Student: The target is bacterial large ribosomal subunit protein uL24: MRIKKGDSVVVIAGKDKGKKGKVLQVIPKNNKVIVEGVNIITKHQKPTGQNQQGGIIKREAAIDASNVMYFEKKADQGVRIGFKFLENGDKVRVSKKTGEVID

The starting nanobody is: QVQLQESGGGLVQPGGSLRLSCAASGFTLSDYYMSWVRQAPGEGREWVSSISLFSGYKYYDDSVKGRFTIARDNVKNTLYLLMDSLKSDDTAVYYCTTDNRYSISGEKLNVWGQGTQVTVSS

Folding the sequences together gives this model.
Amino acid sequence: MRIKKGDSVVVIAGKDKGKKGKVLQVIPKNNKVIVEGVNIITKHQKPTGQNQQGGIIKREAAIDASNVMYFEKKADQGVRIGFKFLENGDKVRVSKKTGEVID
Amino acid sequence: QVQLQESGGGLVQPGGSLRLSCAASGFTLSDYYMSWVRQAPGEGREWVSSISLFSGYKYYDDSVKGRFTIARDNVKNTLYLLMDSLKSDDTAVYYCTTDNRYSISGEKLNVWGQGTQVTVSS
Repeated sequence: MRIKKGDSVVVIAGKDKGKKGKVLQVIPKNNKVIVEGVNIITKHQKPTGQNQQGGIIKREAAIDASNVMYFEKKADQGVRIGFKFLENGDKVRVSKKTGEVID
Repeated sequence: QVQLQESGGGLVQPGGSLRLSCAASGFTLSDYYMSWVRQAPGEGREWVSSISLFSGYKYYDDSVKGRFTIARDNVKNTLYLLMDSLKSDDTAVYYCTTDNRYSISGEKLNVWGQGTQVTVSS
């Protein structure tokens, strides 16, 4: 999965198309992401030791990672991610639109 | 030391308005998913509203949507709940909290204020 936690993304398909937000969580096993403001569901929740609020709660649910693109601020649009190796051997992500390193 | 402190509660008549404030110290509010939660006498803590991290998306329980507004002032590091058209059913202690929800760093924070009483009665 090329999308990482904390990336700014734009939704490119479905009911939330055009929404922008930061990636709150990545679920690589299922190719899913949780994105700020995207795919809001209503869930009845009981209080737990970790989350002490209860009742009916609205929260982000996971979406398929194929439904988002990395949002490159300089390009003001979603871009595809490529990779390159730096001189020190590190693999970094780059914008396929601008060629800029995004890591 | 991290802390949340609510203020602005009081006694109002039905249809009245209040603005609750939640001052944060020891951490930056906009780095955390913040919520307002209320507890009426003899009942559990119930979610009222949330504002997301940096982008500031706002969510409301259906019973308060259109009447309440959550807001954040990043300069004052303060969370607000603007309450209009108050009903007797809104009577409760109101808390602001991080409640182990998302943060920019991924670090969880579980901070609750002491609460502020809102009483709506004729």

Where do they meet?

Tutor: Every structure and effect here is predicted, and none comes from measurement. Numbering is sequential along each chain, not by an antibody scheme.

The binder's CDR2 lies against target K22 and L24 and surrounds target E36 with hydrogen bonds. Binder Y33 and Y59 hydrogen-bond to target E60. CDR3 and the framework hold the target loop from Q50 to G54, while binder D62 forms a salt bridge with target K58. Each mutant is made from the best design so far and replaces it only if predicted to bind better.

Student: Is the F54Y mutant a tighter or a looser binder than the start?

Tutor: Tighter, by prediction, so it is carried forward. This CDR2 residue keeps its contact with target K22 and its backbone hydrogen bond to E36, and now also rests against target G6, L24 and E36. The added hydroxyl may help the ring settle on this partly polar patch.

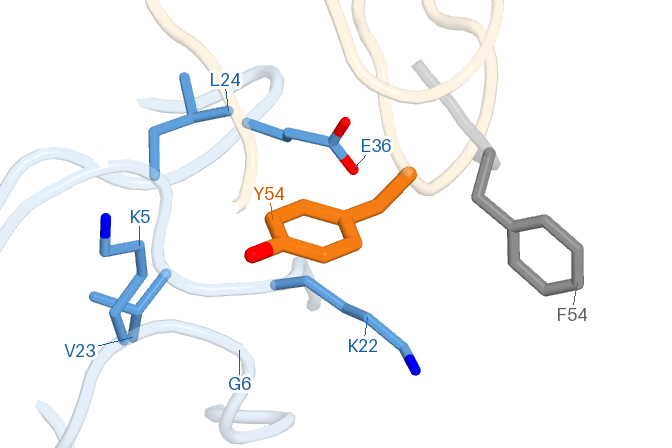
F54Y near target G6, K22, L24 and E36, with the old side chain gray, the new one orange and target residues blue. The close-ups each come from a single predicted structure, whose polar contacts are dashed; only those that persist from model to model count as bonds in the text.

Student: Should S55Q be considered a downgrade?

Tutor: Yes, a predicted downgrade. Serine hydrogen-bonds to target E36 through both backbone and side chain, whereas glutamine keeps only the backbone bond and leans against E36. Binder Y33 and W47 also lose contacts, suggesting that the longer side chain shifts the fit.

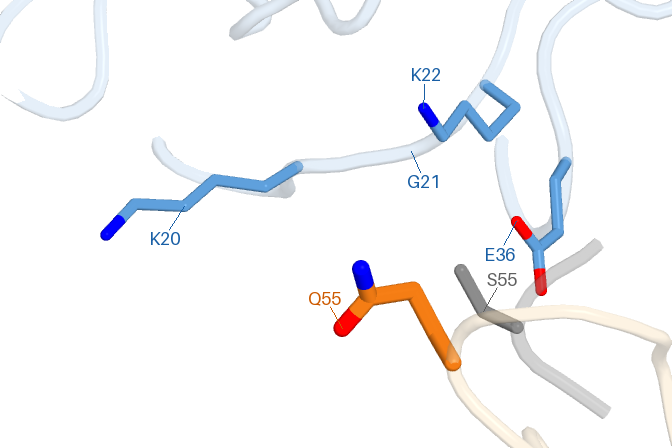
S55Q beside target K20, K22 and E36.

Student: How would you characterise the effect of Y59W/D99S/R101Y?

Tutor: Very unfavourable: predicted binding suffers badly, and no reliable complex emerges. Binder Y59 normally hydrogen-bonds to target G37 and E60, and D99 to target N51 and Q53, while R101 only grazes the surface. Losing either set of bonds could be responsible.

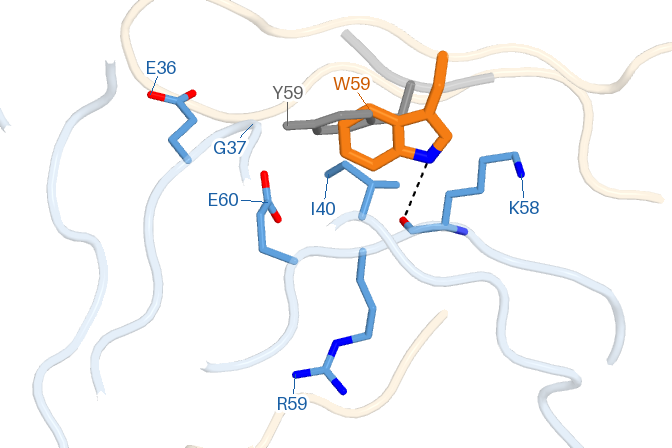
Y59W among target G37, I40 and E60.

Student: If L53M goes in, is the complex more or less stable?

Tutor: About equally stable in the model, so leucine stays. Methionine, also hydrophobic, still touches target L24. Its backbone bond to target E36 and some contacts elsewhere disappear, at no evident cost.

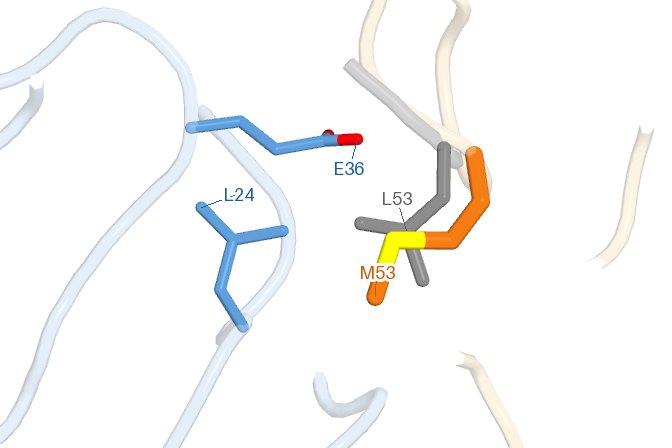
L53M next to target L24 and E36.

Student: Does L53D/D99N/N110H weaken binding?

Tutor: Yes, predicted binding falls sharply, with no dependable placement. L53D puts a charge beside hydrophobic target L24, and D99N removes one beside target N51 and Q53. Binder N110 has no steady contact to lose, but the three effects cannot be separated.

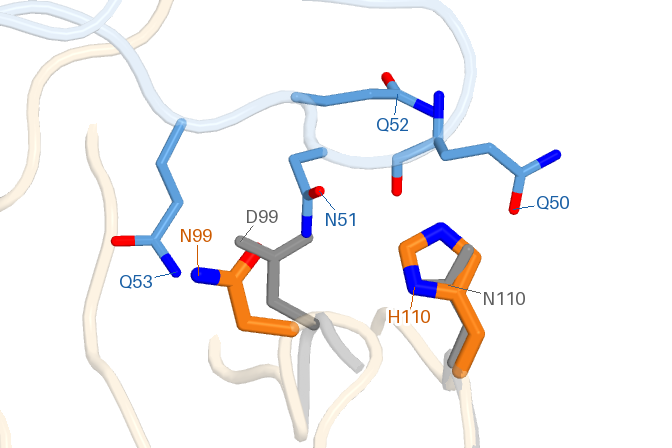
D99N and N110H overlaid on the earlier pose, with target Q50 to Q53.

Student: How does D99E change affinity?

Tutor: It is expected to lower it greatly, and the binding mode becomes uncertain. The CDR3 aspartate nestles against target N51 and Q53, hydrogen-bonding to both. Glutamate keeps the charge but adds a carbon, so this loop seems to demand a particular reach.

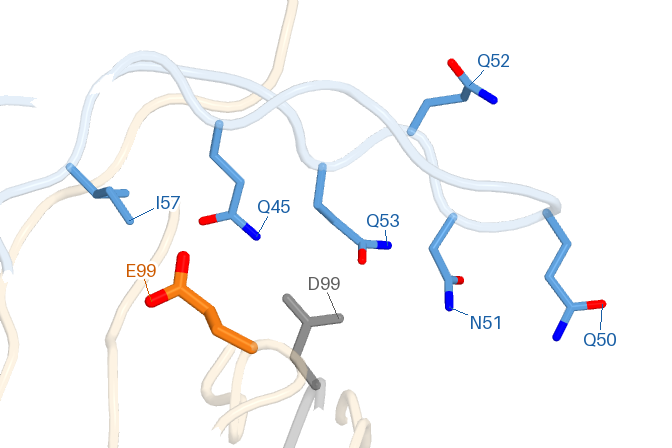
D99E beside target N51, Q52 and Q53.

Student: Is Y33N/Y54L/D99S tighter or looser?

Tutor: Far looser by prediction, with no convincing complex. It alters three anchors together: Y33 at target E60, Y54 at target K22 and L24, and D99 at target Q53. No single mutation can take the blame.

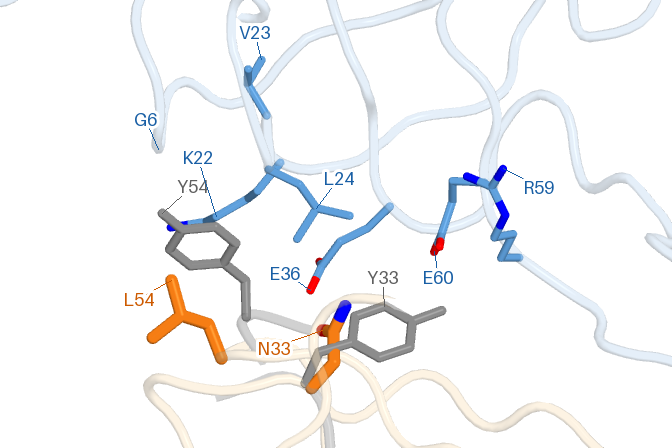
Y54L and Y33N overlaid on the earlier pose, with target K22, L24 and E60.

Student: Is Y33N alone a downgrade?

Tutor: Yes, a large predicted one, leaving the binder without a clear placement. This CDR1 tyrosine touches target L24 and E60 and hydrogen-bonds to the latter. Asparagine is probably too short to do both jobs.

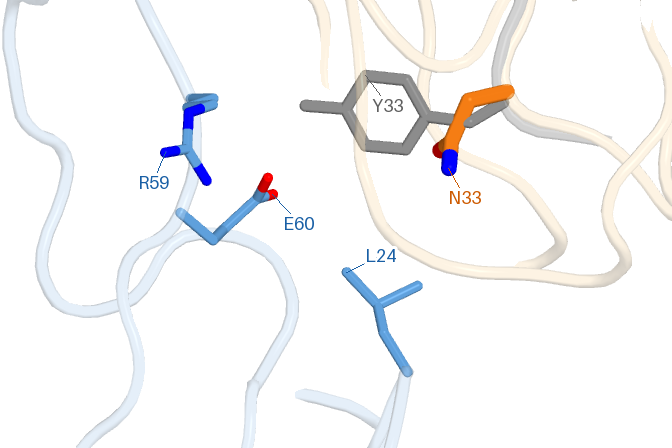
Y33N overlaid on the earlier pose, with target L24, R59 and E60.

Student: What is the effect of Y33S/N100Q/Y102I?

Tutor: Strongly unfavourable for computed binding, and no trustworthy structure results. Besides removing the Y33 ring, it changes N100, which bonds to the backbone of target Q50, and Y102, which covers target L24, Q25 and I34. Losing two rings may leave too little packing.

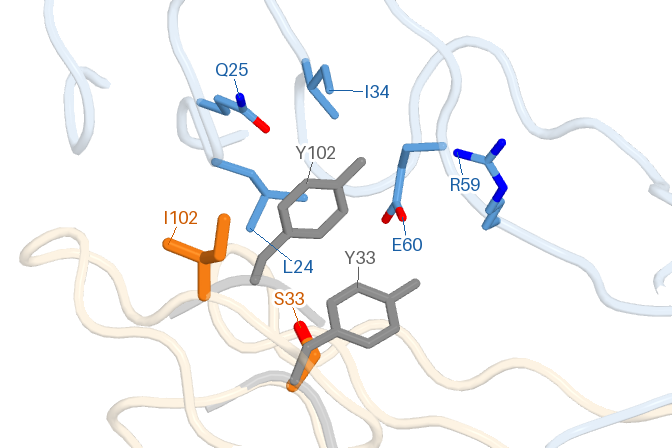
Y33S and Y102I overlaid on the earlier pose, with target L24, I34 and E60.

Student: Would Y33N/L53D/Y54G make the complex more or less stable?

Tutor: Much less stable in the prediction, with no settled arrangement. All three original residues touch target L24, so its hydrophobic cover is presumably stripped away, though Y33N is already very damaging alone.

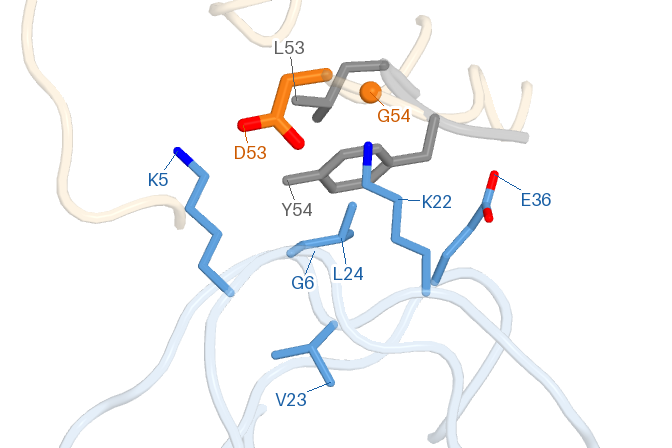
Y54G and L53D near target K22, L24 and E36.

Student: Does Y102V weaken binding?

Tutor: Yes, severely, according to the model, which cannot place this mutant reliably. Valine is hydrophobic, but probably cannot span target L24, Q25 and I34 as the CDR3 tyrosine does.

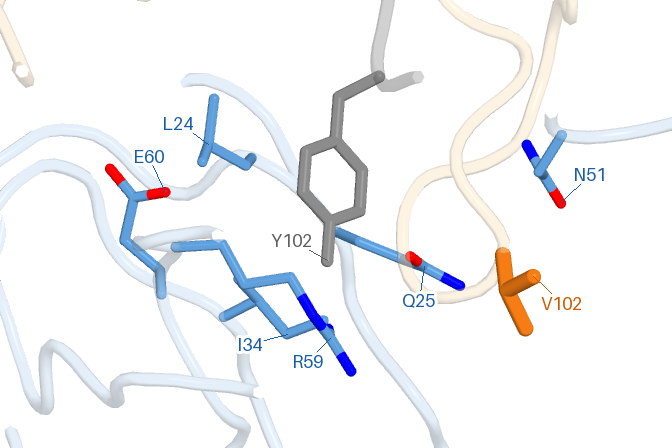
Y102V overlaid on the earlier pose, with target L24, Q25 and I34.

Student: What does Y54G do to affinity?

Tutor: Predicted affinity drops steeply, and the interface is no longer well defined. Glycine removes the ring lying against target G6, K22, L24 and E36. It may also loosen the backbone that bonds to E36.

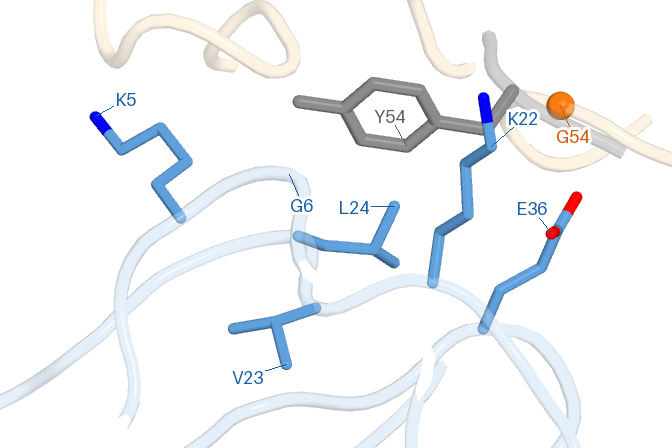
Y54G beside target G6, K22, L24 and E36.

Student: Is Y54V tighter or looser than the best design so far?

Tutor: Much looser, as modelled, again without a credible complex. A small hydrophobic side chain apparently cannot replace the broad ring across target K22 and L24.

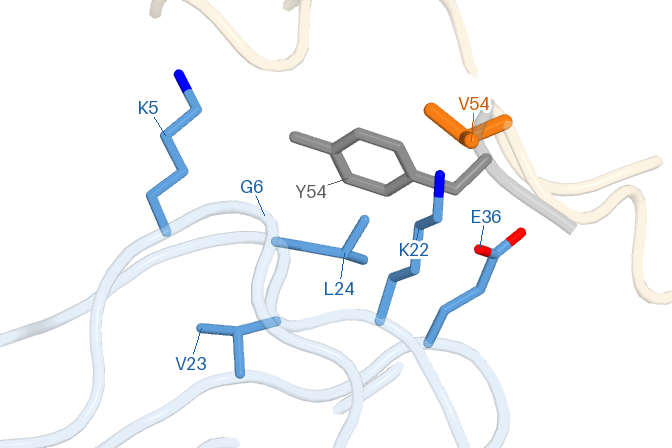
Y54V near target K22, L24 and E36.

Student: Should Y54G/D99N/I104Y count as a downgrade?

Tutor: Yes, a major predicted one, with the binding mode unresolved. Y54G alone is enough for that. The result therefore says little about D99N at the target loop, or about replacing I104, whose backbone bonds to target K5.

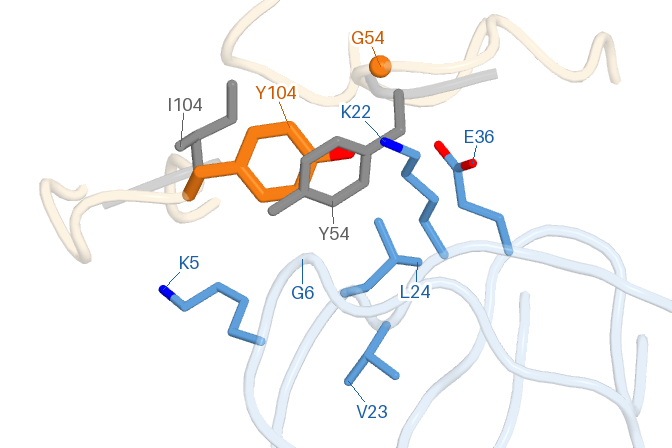
Y54G and I104Y overlaid on the earlier pose, with target K5, K22 and L24.

Student: How would you characterise L53M/S55Q/Y57M?

Tutor: Favourable: predicted binding improves, and all three join F54Y in the best design so far. M53 stays against target L24 but loses its backbone bond to E36. Q55 keeps both of serine's bonds to target E36 and adds packing. M57 keeps tyrosine's contacts with target E36 and G37, but not its bond to the K20 backbone.

These contacts don't fully explain the gain. Alone, L53M is neutral and S55Q harmful. Flexible M57 might make room for Q55, but no mutant isolates Y57M, so the credit goes to the combination.

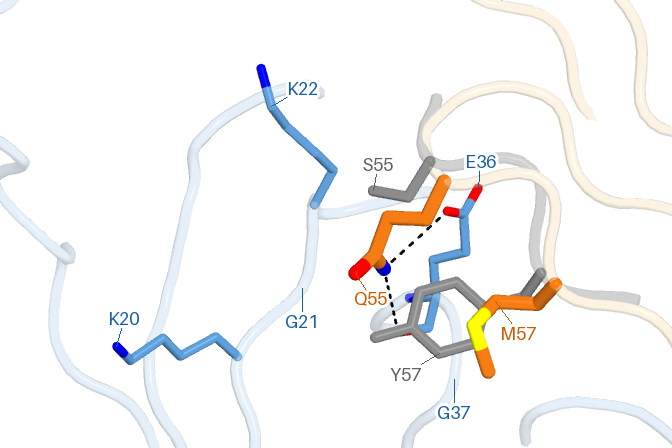
S55Q and Y57M beside target K20, E36 and G37.

Student: With S52T, is the complex more or less stable?

Tutor: More stable, by prediction, and it is kept. Both residues touch target E36 and hydrogen-bond to it, so the contacts offer no explanation. Threonine's extra methyl may help hold the hydroxyl in position.

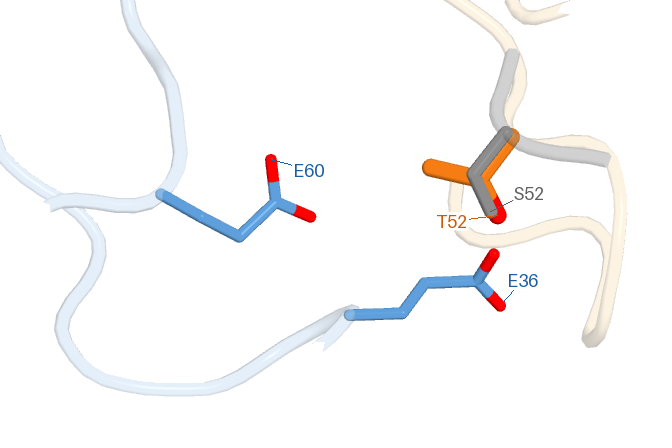
S52T near target E36 and E60.

Student: Does R101G weaken binding?

Tutor: No, computed binding looks unaffected, and arginine stays. It only brushes target N51, Q53 and R59, so it probably contributes little. Glycine makes no lasting contact, and binder S103 loses its backbone bond to target K5 without apparent penalty.

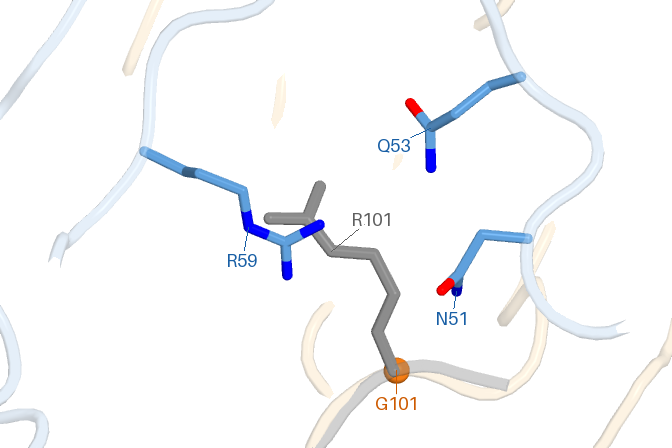
R101G beside target N51, Q53 and R59.

Student: How does T52V/D99S/Y102N change affinity?

Tutor: It is expected to lower it greatly, and no reliable fit appears. Valine lacks the hydroxyl that bonds to target E36, serine lacks the carboxylate facing target Q52 and Q53, and asparagine lacks the ring covering target L24, Q25 and I34. Any of these could matter.

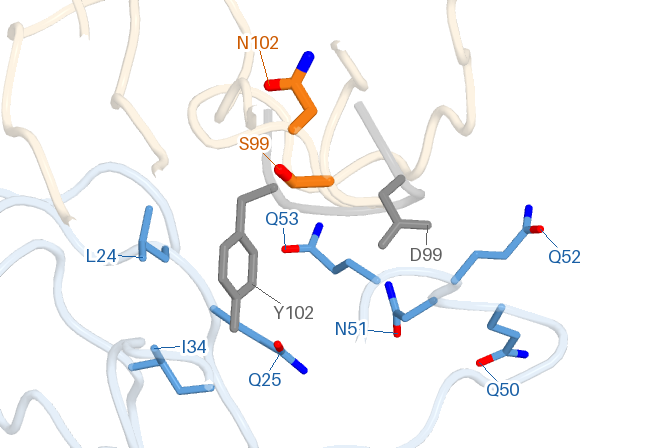
D99S and Y102N overlaid on the earlier pose, with target L24, I34, Q52 and Q53.

Student: Is Y54N a tighter or a looser binder?

Tutor: Far looser in the prediction, with its position on the target uncertain. Asparagine offers hydrogen bonds, but probably too little surface to replace tyrosine against target K22, L24 and E36.

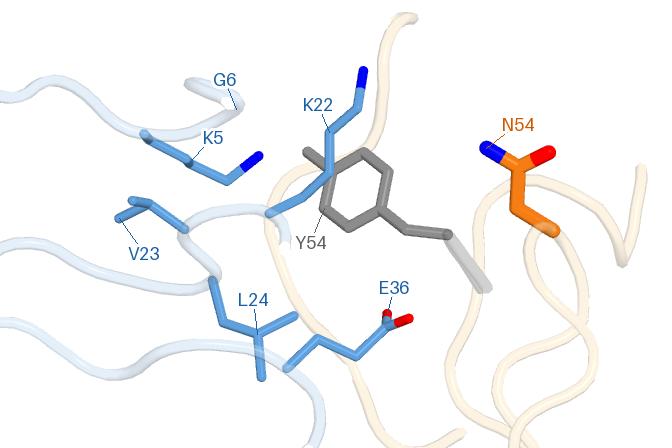
Y54N overlaid on the earlier pose, with target K22, L24 and E36.

Student: Which design is best overall?

Tutor: S52T/L53M/F54Y/S55Q/Y57M, with every mutation in CDR2. It is predicted to bind far better than the start, and its interface is modelled with confidence. Its sequence is: QVQLQESGGGLVQPGGSLRLSCAASGFTLSDYYMSWVRQAPGEGREWVSSITMYQGMKYYDDSVKGRFTIARDNVKNTLYLLMDSLKSDDTAVYYCTTDNRYSISGEKLNVWGQGTQVTVSS

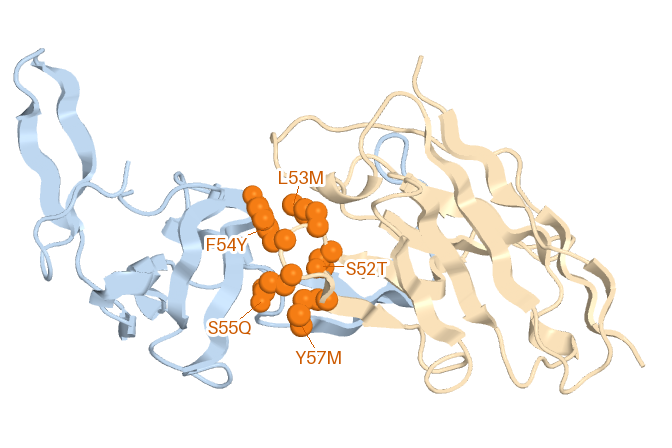
The final complex, with the target pale blue, the binder pale orange and side chains that differ from the start as orange spheres.

Student: What does this target want from a binder?

Tutor: The predictions favour broad aromatic side chains over the target's strands: binder Y54 on target K22 and L24, Y102 on target L24, Q25 and I34, and Y33 donating a hydrogen bond to target E60. Binder Y59 also bonds to E60, though its contribution is not isolated. At the target loop around Q53, they favour a short aspartate at binder position 99.

Around target E36 and L24, they favour threonine at binder position 52, and glutamine at 55 together with methionines at 53 and 57, mixing hydrogen-bond donors with flexible packing. Binder position 53 accepts leucine or methionine, and 101 seems not to need its side chain.

They argue against small replacements for the rings at binder positions 33, 54 and 102, against lengthening D99 to glutamate, and against introducing S55Q on its own.